# Editing an antibody Fv against a Sphingomonadales MPN domain-containing protein

The starting design was an antibody Fv whose heavy chain (HC) and light chain (LC) sat along a helix of the target, an MPN domain-containing protein from Sphingomonadales. All structures and effects on binding described here were computed, not measured.

Target: MQVMLSSALHAQMLALAEVAHPHECCGLLFGDDGAIRRMQPVANVSDTPDRAFEIDPAALIAAERAMRQGGERLIGHYHSHPNGRAEPSPCDAASAAADGRLWLVIAGRAITGWRAQSAGALLGRFDPVDLVLAD

Starting design: VH: QVQLVQSGAEVKKPGASVKVSCKAFGYTFTDSSIHWVRQAPGQGLEWVGWIFPDEGSTRYAQKFQGRVTMTRDTSISTAYMELSRLRSDDTAVYYCARPPGRSLIRIDSWGQGTMVTVSS VL: DIQMTQSPSSVSASVGDRVTIACQASQYINRGVNWYQQRPGKAPQLLIYKASTLQSGVPSRFSGSGSGTDFTLTINSLQPEDFATYYCQQSLLDPWTFGGGTKLEIK

Predicted complex (target, then binder):
């Protein structure tokens, strides 16, 4: 399954990870089933930001409220792995609901995409998504 | 060691175009983006856009979209910025600059600047 | 666009003084702030990146702090060569944007 994003968003995600290093960065993704149209950087409120992320709950609540009121559709989130591993970790799998949302992982110069599923190929949770740069 | 050398000052009339060159020395030209930043006399700094010389991909600030074109010639390690339909408020020093390596977040080397004066 | 509001616009100080310059972003930018020094007639030079990381070759009397939206540049024990204009710049989102500058003048 393919999901589109612009080269601009791709480059901006790489910059966000560079800025945050050696901490994980994170943020929200908006769009539809076939395209990521906007990202929103948010604070990582984890107690251990060098190896974990936690999206600020206020940002999640605001995004869900805006969507219910006819705003942009929240389709997932991104986070970075300072250790360079470009796929979800066992910790990510343990934390993920099987809700079909997108998980983008940024590591080094790579961005990989995943959907959280109840019986996903990776760690029993994540199925890979083909990220396609489209302008 | 890293050096960016820009073309000389230009005087243009409103409505004309200007093309500024930036020749790179001391590093592998295709490893790093080239940014263009301008500064009107007595004013602050304004980002114009960037080019990544390897693929030739570009990004422009919205206010310049449609008037600026950034190109490069990798055989001579030179980047170019062309600004068309010039007006008096385009009078500025135009800098090329680059980040170290493939960094996306900082600029550590600047050209000497090219004064572009637009007057009738 | 992310607006960078820099203050003060100018400051007068003596050699040996400590000076602090503030910069505020209009939205959350993590640590995505750089600081530049520009001497009259010269191109800008990078001092600090990622809010607090000192660029190679920059004297340790320069330091930066902050994250999110509020950032500062501090110069401890001013030297004669530090009298210049200073700019903050956000490097997180296109277009890159600069603060309006702070001119540091000798008292």
């Amino acid at each position: 399954m393919q999901v589109m994003l612009s080269s601009a968003l791709h480059a901006q995600m790489l910059a966000l990870a560079e800025v945050a290093h050696p901490h994980e960065c994170c943020g929200l993704l908006f769009g539809d089933d076939g395209a990521i149209r906007r990202m929103q950087p948010v604070a990582n409120v984890s107690d251990t930001p060098d190896r974990a992320f936690e999206i600020d709950p206020a940002a999640l609540i605001a995004a869900e409220r805006a969507m219910r009121q006819g705003g942009e559709r929240l389709i997932g989130h991104y986070h970075s792995h300072p250790n360079g591993r470009a796929e979800p970790s066992p910790c990510d799998a343990a934390s993920a609901a099987a809700d079909g949302r997108l998980w983008l992982v940024i590591a080094g110069r790579a961005i990989t995409g995943w959907r959280a599923q109840s019986a996903g190929a990776l760690l029993g949770r994540f199925d890979p998504v083909d990220l396609v740069l489209a302008d | 060691q890293v050096q960016l050398v820009q073309s000389g000052a230009e005087v243009k009339k409103p409505g004309a175009s200007v093309k500024v060159s930036c020749k790179a020395f001391g590093y592998t030209f295709t490893d790093s983006s080239i940014h263009w930043v301008r500064q009107a006399p007595g004013q602050g700094l304004e980002w114009v856009g960037w080019i990544f010389p390897d693929e030739g991909s570009t990004r422009y600030a919205q206010k310049f979209q449609g008037r600026v074109t950034m190109t490069r010639d990798t055989s001579i390690s030179t980047a170019y910025m062309e600004l068309s339909r010039l007006r008096s408020d385009d009078t500025a020093v135009y800098y090329c600059a680059r980040p170290p390596g493939r960094s996306l977040i900082r600029i550590d080397s600047w050209g000497q600047g090219t004064m572009v004066t637009v007057s009738s | 666009d992310i607006q960078m509001t820099q203050s003060p616009s100018s400051v007068s100080a003596s050699v040996g003084d400590r000076v602090t310059i503030a910069c505020q972003a209009s939205q959350y930018i993590n640590r995505g702030v750089n600081w530049y020094q520009q001497r009259p007639g010269k191109a800008p030079q990078l001092l600090i990146y990622k809010a607090s990381t000192l660029q190679s070759g920059v004297p340790s009397r320069f330091s930066g702090s902050g994250s999110g939206t509020d950032f500062t540049l501090t110069i401890n024990s001013l030297q004669p060569e530090d009298f210049a204009t200073y700019y903050c710049q956000q490097s997180l989102l296109d277009p890159w944007t600069f603060g309006g500058g702070t001119k540091l003048e000798i008292k």

Numbering is sequential along each chain. HC R59 packed against target A8, while CDR-H3 covered target L14, A15, E18 and V19 and reached the loop residue R109. The LC gathered around target L16, V19, A20 and H21, with LC Y28 lying across target P41, V42 and A43.

## Round 1: LC W96F

LC W96, in CDR-L3, had no steady contact with the target. With W96F, the Fv was predicted to grip the target less well, and the starting design remained the incumbent. The variant could not be placed confidently, so no contacts explained the loss.

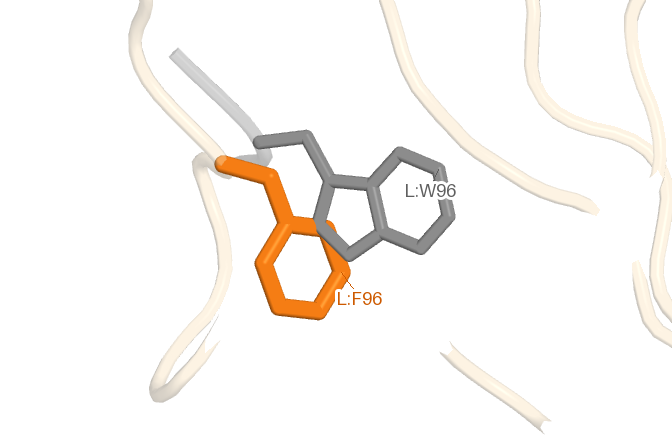
LC W96F, with the old side chain gray and the new one orange; target residues, otherwise blue, were too distant to draw. The close-ups each come from a single predicted structure, whose polar contacts are dashed; only those that persist from model to model count as bonds in the text.

## Round 2: HC E55S

HC E55, in CDR-H2, also lacked a steady partner. The Fv carrying E55S outperformed the incumbent in predicted binding and replaced it. Serine made no steady contact either. The edit removed a negative charge and shortened the side chain, but the contacts did not reveal why that helped.

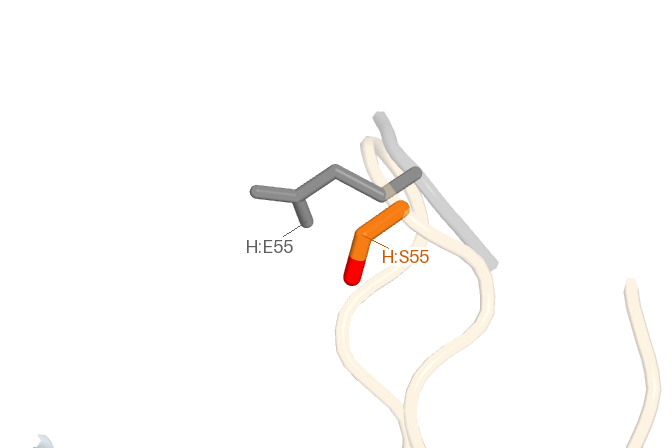
HC E55S, with no target residue near enough to draw.

## Round 3: LC W96F

LC W96, still without a steady contact, was changed again, now with HC E55S in place. The computed outcome for target engagement was a large improvement, and this variant became the incumbent.

LC F96 packed against target Q12. HC W50 gained packing on target A8 and Q12, and HC F52 on A8, while CDR-H3 gave up hydrogen bonds to target R109 and E18 and packing on L14. The smaller ring probably let CDR-H2 settle against the helix. Since the same edit had lost in round 1, its value evidently depended on HC E55S.

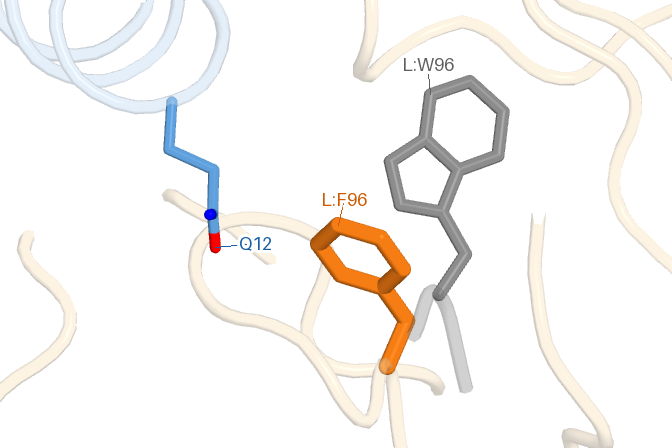
LC W96F beside target Q12.

## Round 4: HC R102D

HC R102, in CDR-H3, packed against target R109 despite their shared positive charge. Set against R102D, the incumbent was predicted to be much the better binder, and it stayed.

The aspartate only grazed target E18 and R109. Its loop neighbors regained contacts with target L14 and E18, but HC W50 lost target A8 and Q12, and HC S57 lost its packing on target D135. The charge reversal may have shifted the Fv at the expense of CDR-H2.

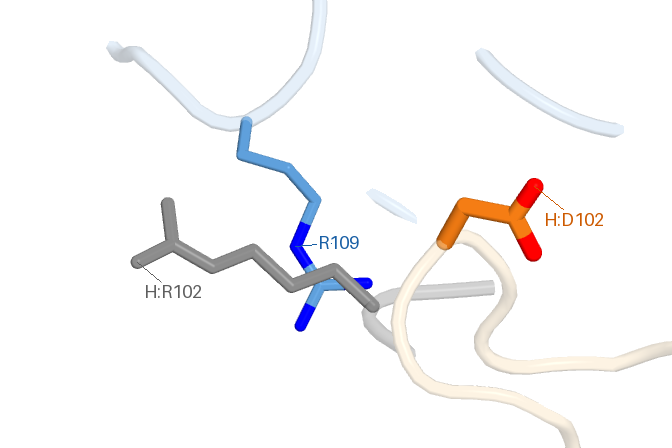
HC R102D and target R109, with the old binder laid onto the new pose.

## Round 5: HC W50F

HC W50, in CDR-H2, rested on target A8 and Q12. The predicted effect of W50F on affinity was beneficial, and the edit joined the incumbent.

Phenylalanine kept the packing on target A8 but released Q12, which gained a hydrogen bond from LC D94. HC L104 lost its contact with target A15. Trimming the ring plausibly left room for the glutamine's amide to meet a polar partner.

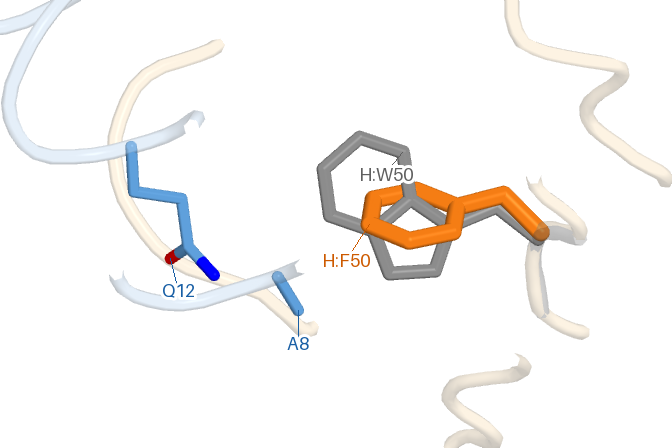
HC W50F with target A8 and Q12.

## Round 6: HC R59S

HC R59, in CDR-H2, lay against target A8. When R59S was introduced, modelled binding declined sharply, and the incumbent was kept. No reliable pose emerged. Arginine's long hydrocarbon stem can cover an alanine methyl group, and serine was probably too short to do so.

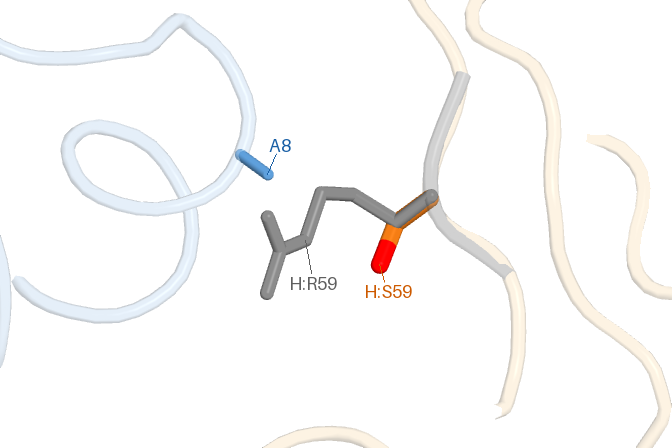
HC R59S and target A8, with the variant laid onto the earlier design's pose.

## Round 7: HC S57Q

HC S57, in CDR-H2, packed against and hydrogen-bonded to target D135. With S57Q, the Fv was predicted to hold the target far more weakly, so the edit was dropped. Its placement was uncertain. Glutamine can also donate hydrogen bonds, but its extra length may not have fitted this close approach.

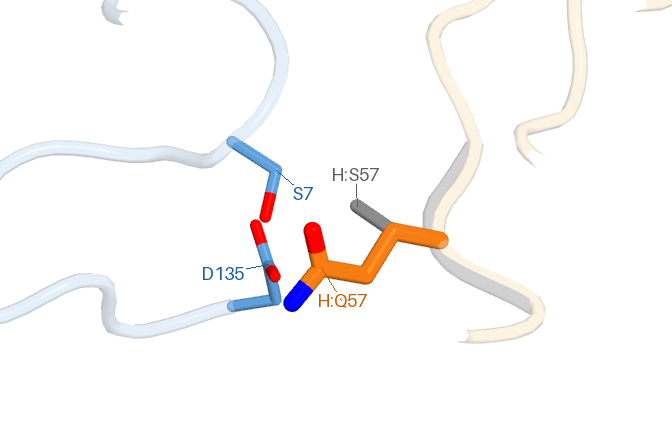
HC S57Q near target S7 and D135, with the variant laid onto the earlier design's pose.

## Round 8: HC R102D

HC R102 still lay against target R109 when R102D was tried alongside HC W50F. This variant fell far short of the incumbent in predicted binding and was set aside.

This time the aspartate packed on target R109 and formed a salt bridge with it. Contacts appeared at target E18 and P41, but LC L92 lost target A15, and LC D94 lost its backbone hydrogen bond to target Q12. In both attempts, contacts with Q12 suffered, suggesting that disturbance along the helix outweighed any benefit from pairing the charges.

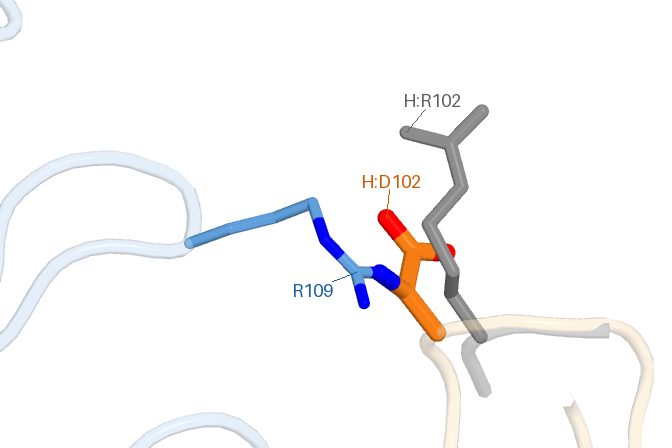
HC R102D beside target R109.

## Round 9: LC D94N

LC D94, in CDR-L3, held target Q12 through backbone and side-chain hydrogen bonding. The computed result of D94N was a large loss of engagement, leaving the incumbent in place. The variant had no dependable pose. Asparagine keeps aspartate's size but loses its charge and trades an acceptor for a donor, which may have suited Q12 poorly.

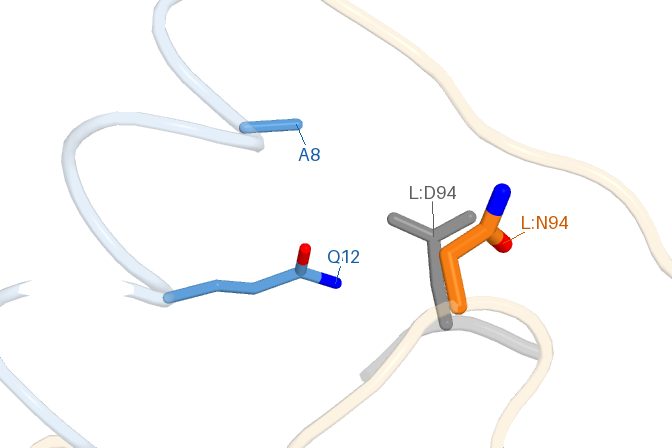
LC D94N with target A8 and Q12.

## Round 10: HC P100H

HC P100, in CDR-H3, made no steady target contact. Compared with P100H, the incumbent was expected to bind far better, and it was retained.

Histidine found no steady partner either, but contacts shifted elsewhere. HC S103 bonded to target E18, and HC L104 traded target Q12 for L14 and A15. HC F52 lost target S7, and HC I105 lost target A15. Proline's rigid backbone may have held the loop in a shape that suited the wider interface.

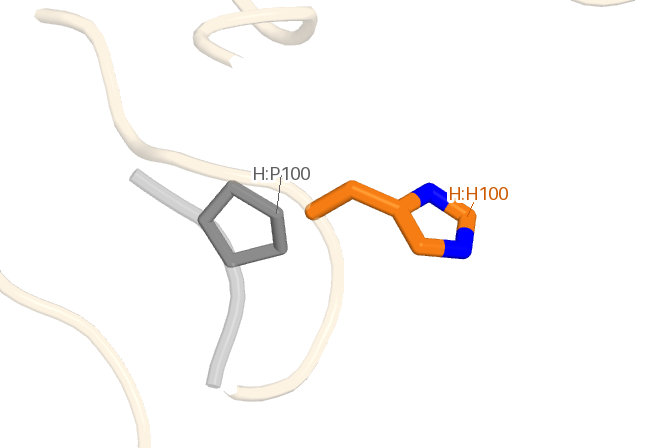
HC P100H, with no target residue close enough to appear.

## Round 11: LC L92H

LC L92, in CDR-L3, packed against target A15, L16 and V19. The predicted effect of L92H on affinity was strongly detrimental, and the incumbent stood. The new contacts could not be assigned confidently, but a polar imidazole was probably a poor match for this hydrophobic face of the helix.

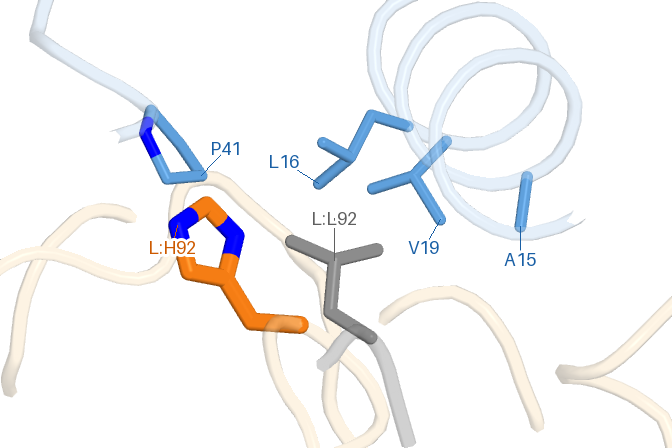
LC L92H among target A15, L16, V19 and P41.

## Round 12: LC N30A

LC N30, in CDR-L1, touched target V19 and A20 at the end of the helix. Once N30A was introduced, computed binding fell steeply, and the edit was not kept. No pose could be trusted, though cutting the side chain back to a methyl group may have left a gap.

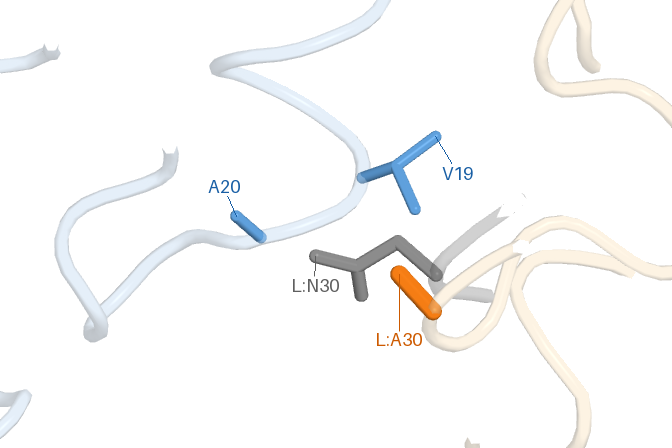
LC N30A beside target V19 and A20.

## Round 13: HC S57Y

HC S57, the hydrogen-bond partner of target D135, was changed to tyrosine. With S57Y, the predicted grip was far worse, and the incumbent remained. The variant could not be positioned reliably. Tyrosine carries its hydroxyl beyond a bulky ring, so this result and S57Q together suggested a site with little spare room.

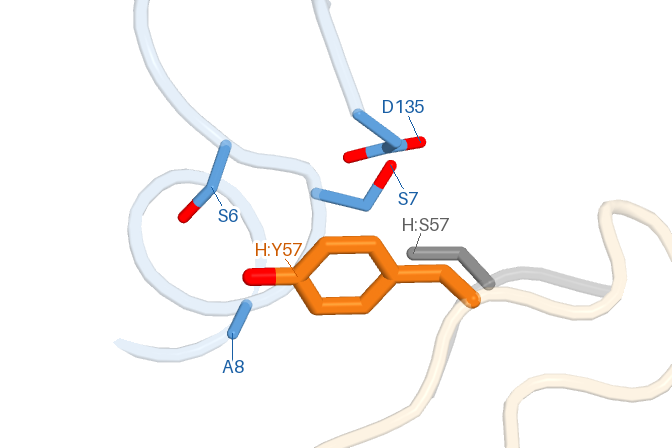
HC S57Y with target S6, S7, A8 and D135.

## Round 14: LC G32K

LC G32, in CDR-L1, only brushed target V19. The Fv carrying G32K greatly underperformed the incumbent in predicted binding and was discarded. Its pose was unresolved, but a long, charged lysine may have crowded the largely nonpolar surface nearby.

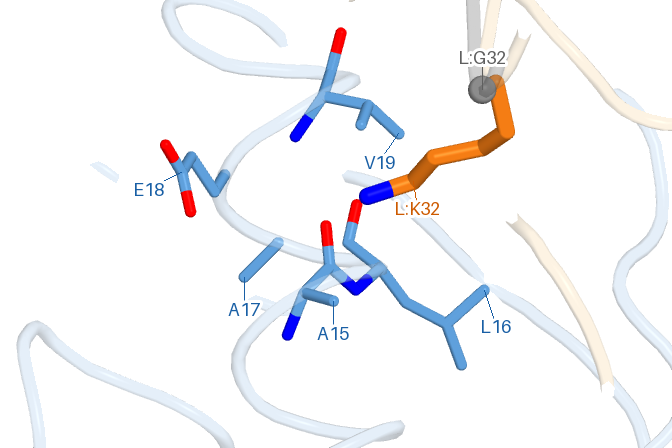
LC G32K near target A15 through V19, with the variant laid onto the earlier design's pose.

## The resulting design and what the target favors

The best design carried HC W50F + HC E55S + LC W96F. It was predicted to bind far better than the start, with a confidently modelled interface.

Final design: VH: QVQLVQSGAEVKKPGASVKVSCKAFGYTFTDSSIHWVRQAPGQGLEWVGFIFPDSGSTRYAQKFQGRVTMTRDTSISTAYMELSRLRSDDTAVYYCARPPGRSLIRIDSWGQGTMVTVSS VL: DIQMTQSPSSVSASVGDRVTIACQASQYINRGVNWYQQRPGKAPQLLIYKASTLQSGVPSRFSGSGSGTDFTLTINSLQPEDFATYYCQQSLLDPFTFGGGTKLEIK

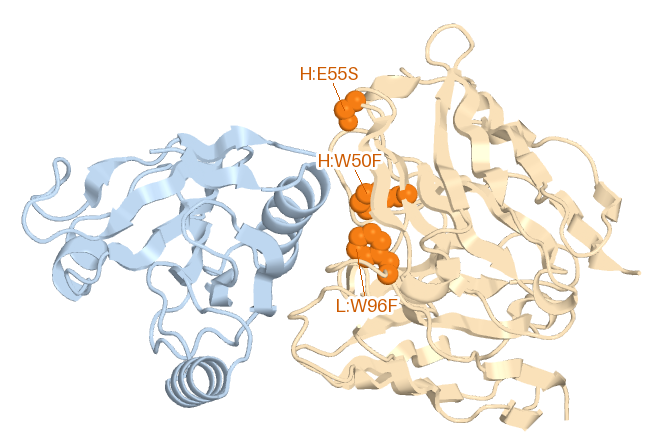
The final complex, with the target pale blue, the binder pale orange and side chains that differ from the start as orange spheres.

The predictions favored a binder that followed the target helix from S7 to A20. Near its beginning, phenylalanines at HC 50 and 52 and the long HC R59 covered target A8, while a small serine at HC 57 bonded to target D135. Target Q12 was served by packing from LC F96 and HC L104 and by hydrogen bonding from the acidic LC D94. Phenylalanine was preferred to tryptophan at HC 50 and LC 96, the latter only with serine at HC 55.

Farther along, target A15, L16 and V19 were covered by the aliphatic LC L92 and HC I105. LC N30 packed against the helix end, LC R31 bonded to its backbone, and LC Y28 lay over target P41 to A43.

The predictions argued against enlarging HC S57, shortening HC R59 or LC N30, neutralizing LC D94, or placing histidine at LC 92 or lysine at LC 32. In CDR-H3 they favored keeping HC P100, although it had no steady target contact, and HC R102, even where aspartate offered a salt bridge to target R109.